Q: How can a small helical protein cover exposed hydrophobic side chains while accommodating the charges around them? That is the problem at this site on a bacterial polymerase nucleotidyl transferase domain-containing protein.

The target sequence is: MVNRTIPKRIKIQAQSYARYLQDDGLPIEKVFVFGSYAKGTSHKWSDIDVCIISKTFRGKRDPLVFLWRKKRREDTEAMIEPVGFHPKNFVNEDPLVWEIKQNGIELPL

The starting minibinder, 82 residues long, is: SDEEVKEVFIEMVLEVAYRVLPFVMGGPPLDEEDIEMAVEILEMIVEIIEKVKSGKVSDKEIQKMIKDLKEVAKEFMERRSQ

Co-folded model of the target and the binder:
């Protein structure tokens, strides 16, 4: 059971992006929503911050290019802001990882 | 590649610009503070693009500059929406 601070539409939009990546061939280990929606501090122009964990990522630059280039028009319109990590880089020494582990909400795949 | 990363950073900046533009062109007339914020946003956009193209600034610093740009843009859009 997960603490529900995320509006259903936001959850669906983030899942749609992640599902599209899976259908396109990206093996995804975990998906999180983080940032203002996960913290309950969102407003009208808030990004949907989505974190994708995949064993195929080889550092932050490769995940950034891959994830950003894969955004469909609907993902851009929904304000999806993706980040990605190889599991070995999903470590507390990265301040963003720390935030995601503290405040992020994992979405079912 | 380094060139693909630069392209992505520029696309990120342009996406912010596209989101801000309707708030400049539409709505009530811009007051002095609105103009100052719009100029600040433009100056930040130009600076980020120049630093990306130079290749002399780390990806981490570029990402922080983009984050800062987004915060100013958010404040502007919020002000314009009152």
């Amino acid at each position: 059971m997960v603490n529900r601070t995320i509006p259903k539409r936001i959850k669906i939009q983030a899942q749609s992006y992640a599902r599209y990546l899976q259908d396109d061939g990206l093996p995804i280990e975990k998906v999180f929503v983080f940032g203002s929606y996960a913290k309950g501090t969102s407003h009208k122009w808030s990004d949907i911050d989505v974190c994708i964990i995949s064993k195929t990522f080889r550092g932050k630059r490769d995940p950034l290019v891959f994830l950003w280039r894969k955004k469909r028009r609907e993902d851009t319109e929904a304000m999806i802001e993706p980040v990605g990590f190889h599991p070995k880089n999903f470590v507390n020494e990265d301040p963003l990882v720390w935030e995601i582990k503290q405040n992020g909400i994992e979405l079912p795949l | 590649s380094d060139e693909e990363v630069k392209e992505v950073f520029i696309e990120m900046v342009l996406e912010v610009a596209y989101r801000v533009l309707p708030f400049v062109m539409g709505g009530p007339p811009l007051d002095e503070e609105d103009i100052e914020m719009a100029v600040e946003i433009l100056e930040m956009i130009v600076e980020i693009i120049e630093k990306v193209k130079s290749g002399k600034v780390s990806d981490k610093e570029i990402q922080k500059m983009i984050k800062d740009l987004k915060e100013v843009a958010k404040e502007f859009m919020e002000r314009r929406s009152q």

A: It takes a fit of both shape and charge. Every structure and binding effect discussed here is computed, and none is measured.

Q: Binder E40, in helix 2, has no lasting target contact. Does E to K at position 40 make it bind more or less avidly?

A: About equally avidly, by prediction. K40 finds no partner either, and the parent sequence, meaning the best design so far, stays.

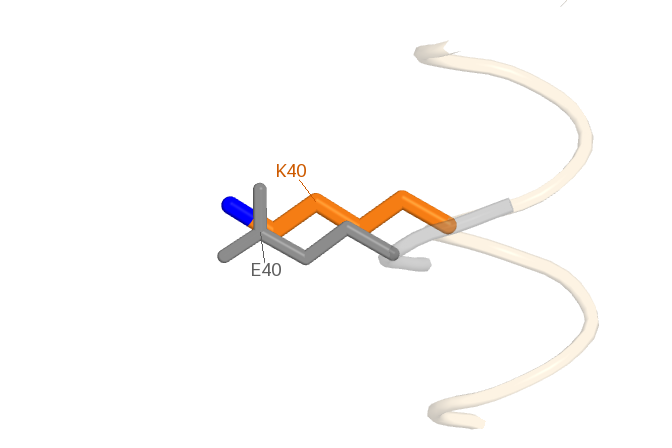
E to K at position 40, with no target residue near enough to draw; close-ups show old side chains gray, new ones orange and target residues blue. These views use one predicted model apiece and draw its polar contacts as dashes; some don't hold up in repeat predictions, and the text doesn't count them.

Q: In helix 1, D2 and V5 contact target R61, while V8 rests against target L64, V65 and W68. Do D to W at position 2, V to I at 5 and V to H at 8 strengthen or weaken binding?

A: They are predicted to weaken it greatly. No reliable pose emerges, so a poor fit of polar histidine on that hydrophobic patch is only a guess.

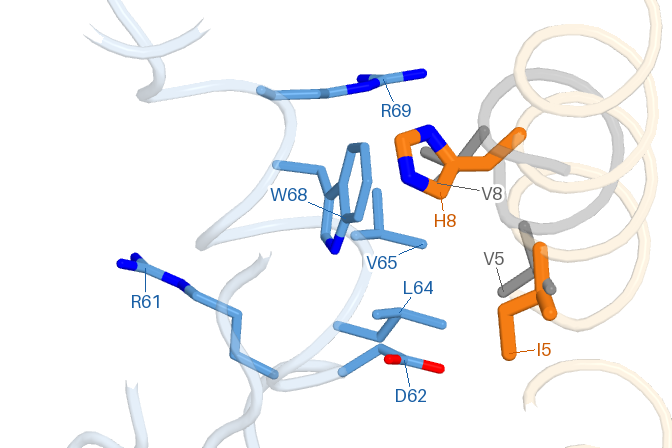
V to H at position 8 and V to I at 5, near target R61, L64, V65 and W68.

Q: Binder M12 touches target L64 and W68, E15 touches W68 and T76 and pairs with K71, and E78 in helix 3 grazes W45. Is M to V at position 12, with E to D at 15 and E to K at 78, better, worse or the same?

A: Far worse in the prediction. The binder's placement is uncertain, so contacts cannot explain why.

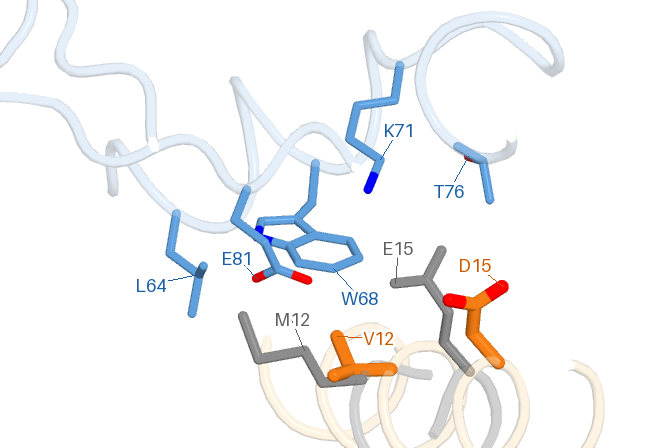
E to D at position 15 and M to V at 12, near target L64, W68 and K71.

Q: Binder E15 also lies near the like charge of target E81, and binder R19 touches target M79 and hydrogen-bonds to the T76 backbone. Does E to D at position 15, with R to L at 19, cost any binding?

A: No, predicted binding improves, and this becomes the parent sequence. D15 keeps the K71 salt bridge and hydrogen-bonds to T76, while L19 covers T76 and M79. Binder Y18 gains a hydrogen bond to target E77, and binder K74 moves from target H43 to W45 and D47. Leucine plausibly suits the nonpolar M79, though this variant cannot divide the credit.

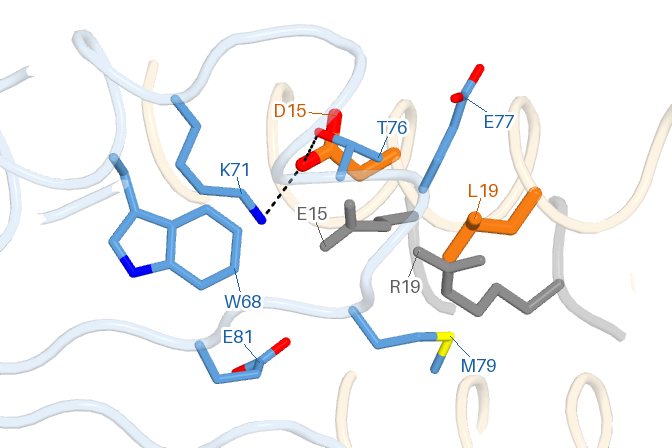
E to D at position 15 and R to L at 19, near target K71, T76 and M79.

Q: Binder E11 grazes target W68 and R69, F23 and K74 lie against target W45, and K74 pairs with D47. Do E to N at position 11, F to K at 23 and K to L at 74 weaken the interaction?

A: Yes, the modelled interaction weakens sharply. N11 has no stable partner. K23 and L74 still reach W45, but the salt bridge from position 74 disappears, as does binder M12's contact with L64. Either loss could matter.

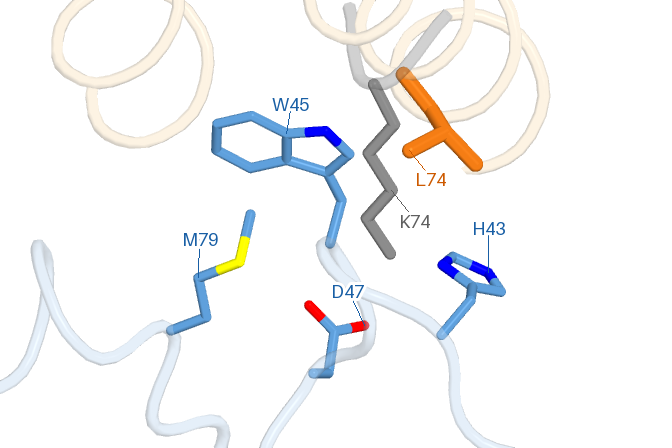
K to L at position 74, near target H43, W45 and D47.

Q: Binder E11 makes only glancing contact, E61 makes nothing steady, and E78 now touches and hydrogen-bonds to target W45. With E to K at position 11, E to K at 61 and E to D at 78, is binding more or less avid?

A: More avid, as computed, and all three carry forward. K11 lies against target W68, K61 stays free, and D78 touches W45 without the hydrogen bond. Lysine against an aromatic ring may help, but that is not isolated here.

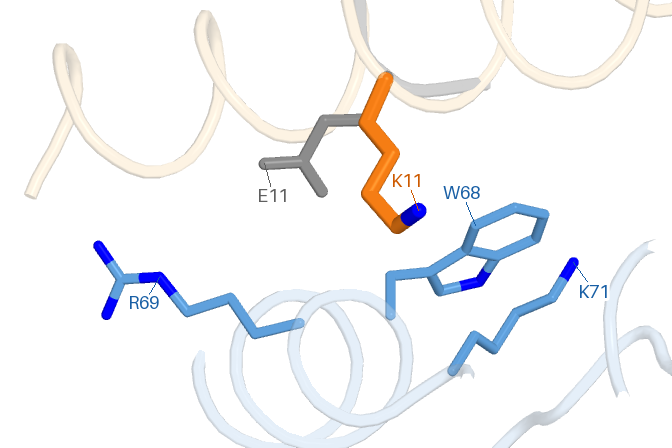
E to K at position 11, near target W68, R69 and K71.

Q: Binder E4 touches target V65 and forms a salt bridge with R69. Does Y in its place, E to Y at position 4, strengthen or weaken binding?

A: It is predicted to weaken it. Y4 keeps only V65, and binder V5 loses target R61. The missing charge pair is a likely cause.

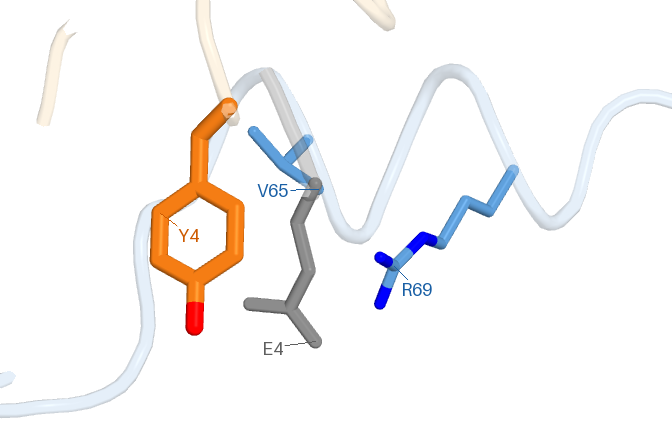
E to Y at position 4, near target V65 and R69.

Q: Binder L19 covers target T76 and M79, and K74 engages W45 and D47. Is L to A at position 19, with K to R at 74, better, worse or the same?

A: Much worse, by prediction. A19 loses both partners, and R74 touches only target H43. Binder K11 also loses W68, and D15 loses T76, suggesting a wider loosening.

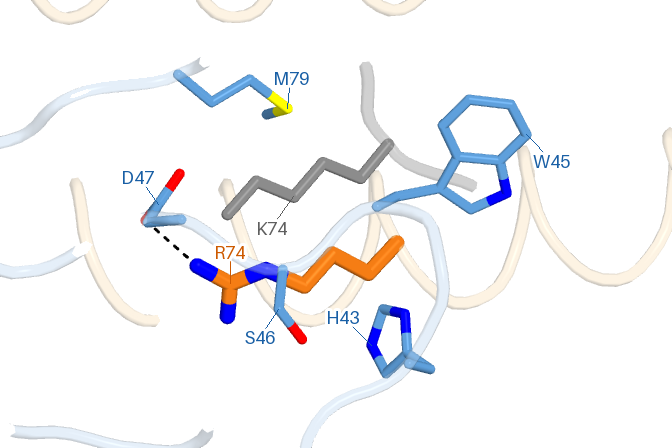
K to R at position 74, near target H43, W45 and D47.

Q: Binder K11 rests against target W68. Does K to R at position 11 cost anything?

A: No, it gains predicted binding and joins the parent sequence. R11 hydrogen-bonds to target T76 and the backbone of W68 and K71. Its broad guanidinium group probably links acceptors that lysine cannot span.

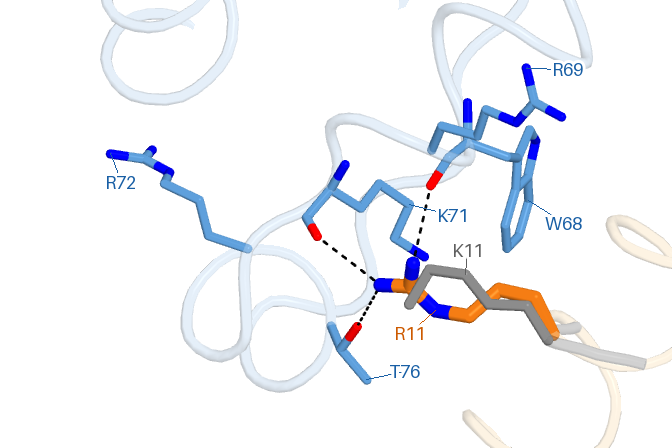
K to R at position 11, near target W68, K71 and T76.

Q: Does L to R at position 19, replacing the leucine on target T76 and M79, weaken the interaction?

A: Yes, severely, in the model. R19 keeps M79 and pairs with target D47, while binder K74 leaves D47 and W45 for H43. The arginine seems to compete for K74's partner, so a new salt bridge need not be a net gain.

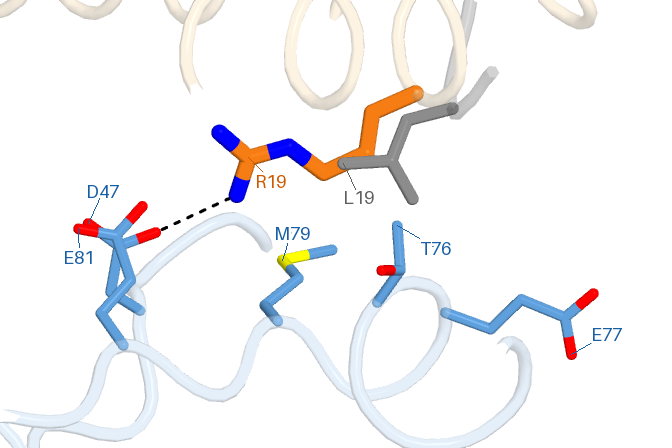
L to R at position 19, near target D47, T76 and M79.

Q: Binder E4 pairs with target R69, and Y18 touches target R73 and hydrogen-bonds to E77. With E to Q at position 4 and Y to L at 18, is binding more or less avid?

A: It is expected to be less avid. Q4 still touches V65 and R69, and L18 touches R73 and T76, but packing apparently cannot replace the lost salt bridge and hydrogen bond.

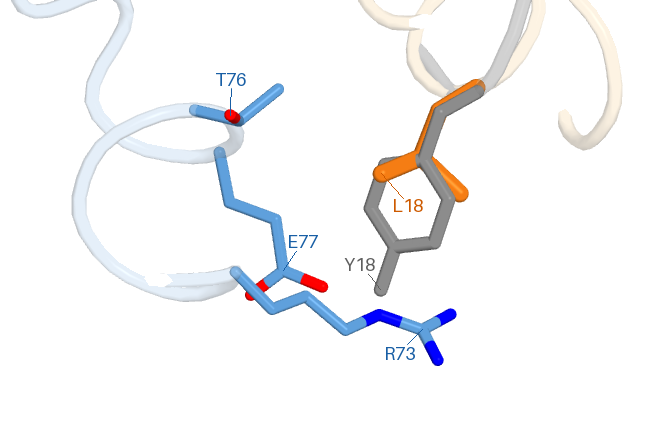
Y to L at position 18, near target R73, T76 and E77.

Q: Binder V5 skims target D62 and V65, R11 bonds to W68, K71 and T76, and binder M77 sits against W45. Do V to A at position 5, R to K at 11 and M to I at 77 strengthen or weaken binding?

A: They are predicted to weaken it greatly. A5 has no steady contact, I77 keeps W45, and K11 merely leans on W68. Losing arginine's hydrogen bonds probably contributes.

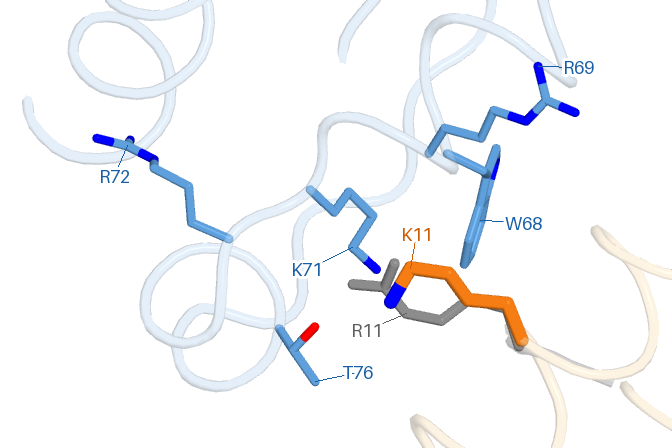
R to K at position 11, near target W68, K71 and T76.

Q: Binder E7 pairs with target R69, and M77 touches W45. Is E to K at position 7, with M to A at 77, better, worse or the same?

A: Far worse, as modelled. K7 loses the salt bridge, and A77 still touches W45, presumably covering less of it. Either could be responsible.

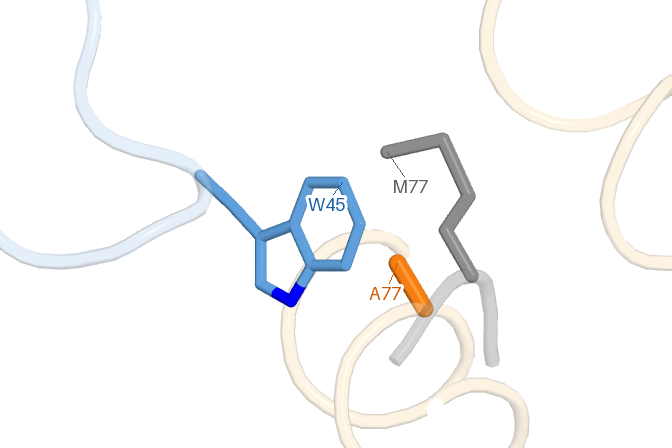
M to A at position 77, near target W45.

Q: Binder V8 nestles against target L64, V65 and W68. Does V to F at position 8 cost any binding?

A: Yes, predicted binding falls. F8 keeps L64 and W68 but loses V65, while binder E4 loses R69 and M12 loses L64. The ring may be too bulky, displacing its neighbours.

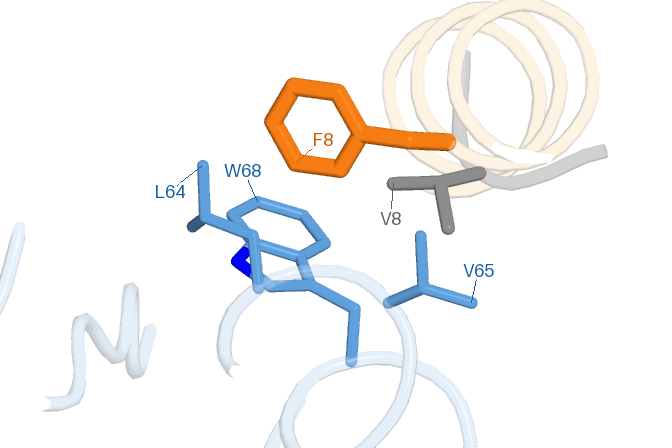
V to F at position 8, near target L64, V65 and W68.

Q: Binder K61, in helix 3, has no regular target partner. Does K to E at position 61 weaken the interaction?

A: No, the computed interaction is essentially unaffected. E61 is also free, suggesting this position added little earlier. The parent sequence keeps K61.

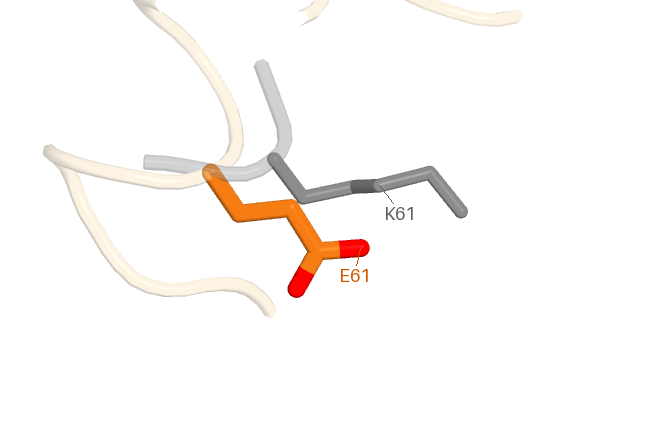
K to E at position 61, with no target residue near enough to draw.

Q: Binder R11 bonds to target W68, K71 and T76, K74 pairs with D47, and both K74 and D78 touch W45. With R to F at position 11, K to R at 74 and D to E at 78, is binding more or less avid?

A: Far less avid, by prediction. R74 keeps both partners and E78 hydrogen-bonds to W45, but F11 only rests against W68 and R69, and binder M12 loses L64. The missing hydrogen bonds at position 11 are a plausible cause, though not isolated.

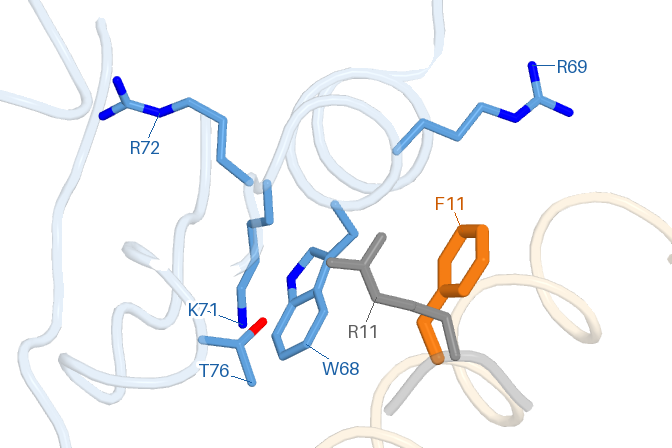
R to F at position 11, near target W68, R69, K71 and T76.

Q: Which design comes out best overall?

A: The one carrying R11, D15, L19, K61 and D78, predicted to bind far better than the start, with a confidently modelled interface: SDEEVKEVFIRMVLDVAYLVLPFVMGGPPLDEEDIEMAVEILEMIVEIIEKVKSGKVSDKKIQKMIKDLKEVAKEFMDRRSQ

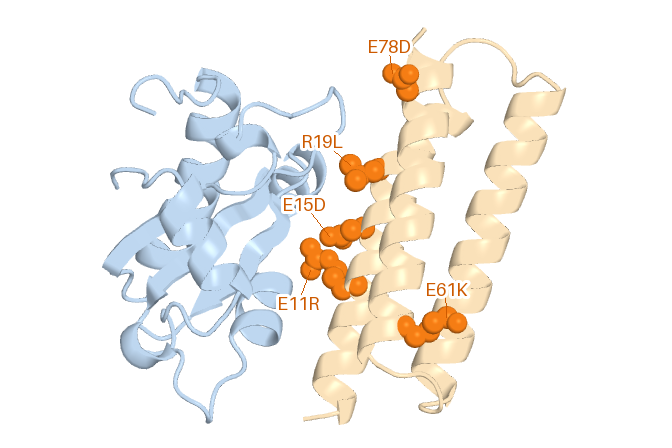
The final complex, with the target pale blue, the binder pale orange and side chains that differ from the start as orange spheres.

Q: What does this target want from a binder?

A: Along helix 1, the predictions favor an acid at position 4 for target R69, compact valine at 8 for the L64, V65 and W68 patch, arginine at 11 for T76 and the nearby backbone, and leucine at 19 for T76 and M79. Single substitutions support each.

Other preferences rest on contacts and combined substitutions: binder E7 for target R69, M12 for L64 and W68, D15 for K71 and T76, and Y18 for E77. Binder F23, K74 and M77 surround target W45, with K74 also pairing with D47.

The predictions disfavor aromatic replacements at binder positions 4 and 8, arginine at 19, and giving up the hydrogen bonds at 11. Charge at positions 40 and 61 makes little predicted difference.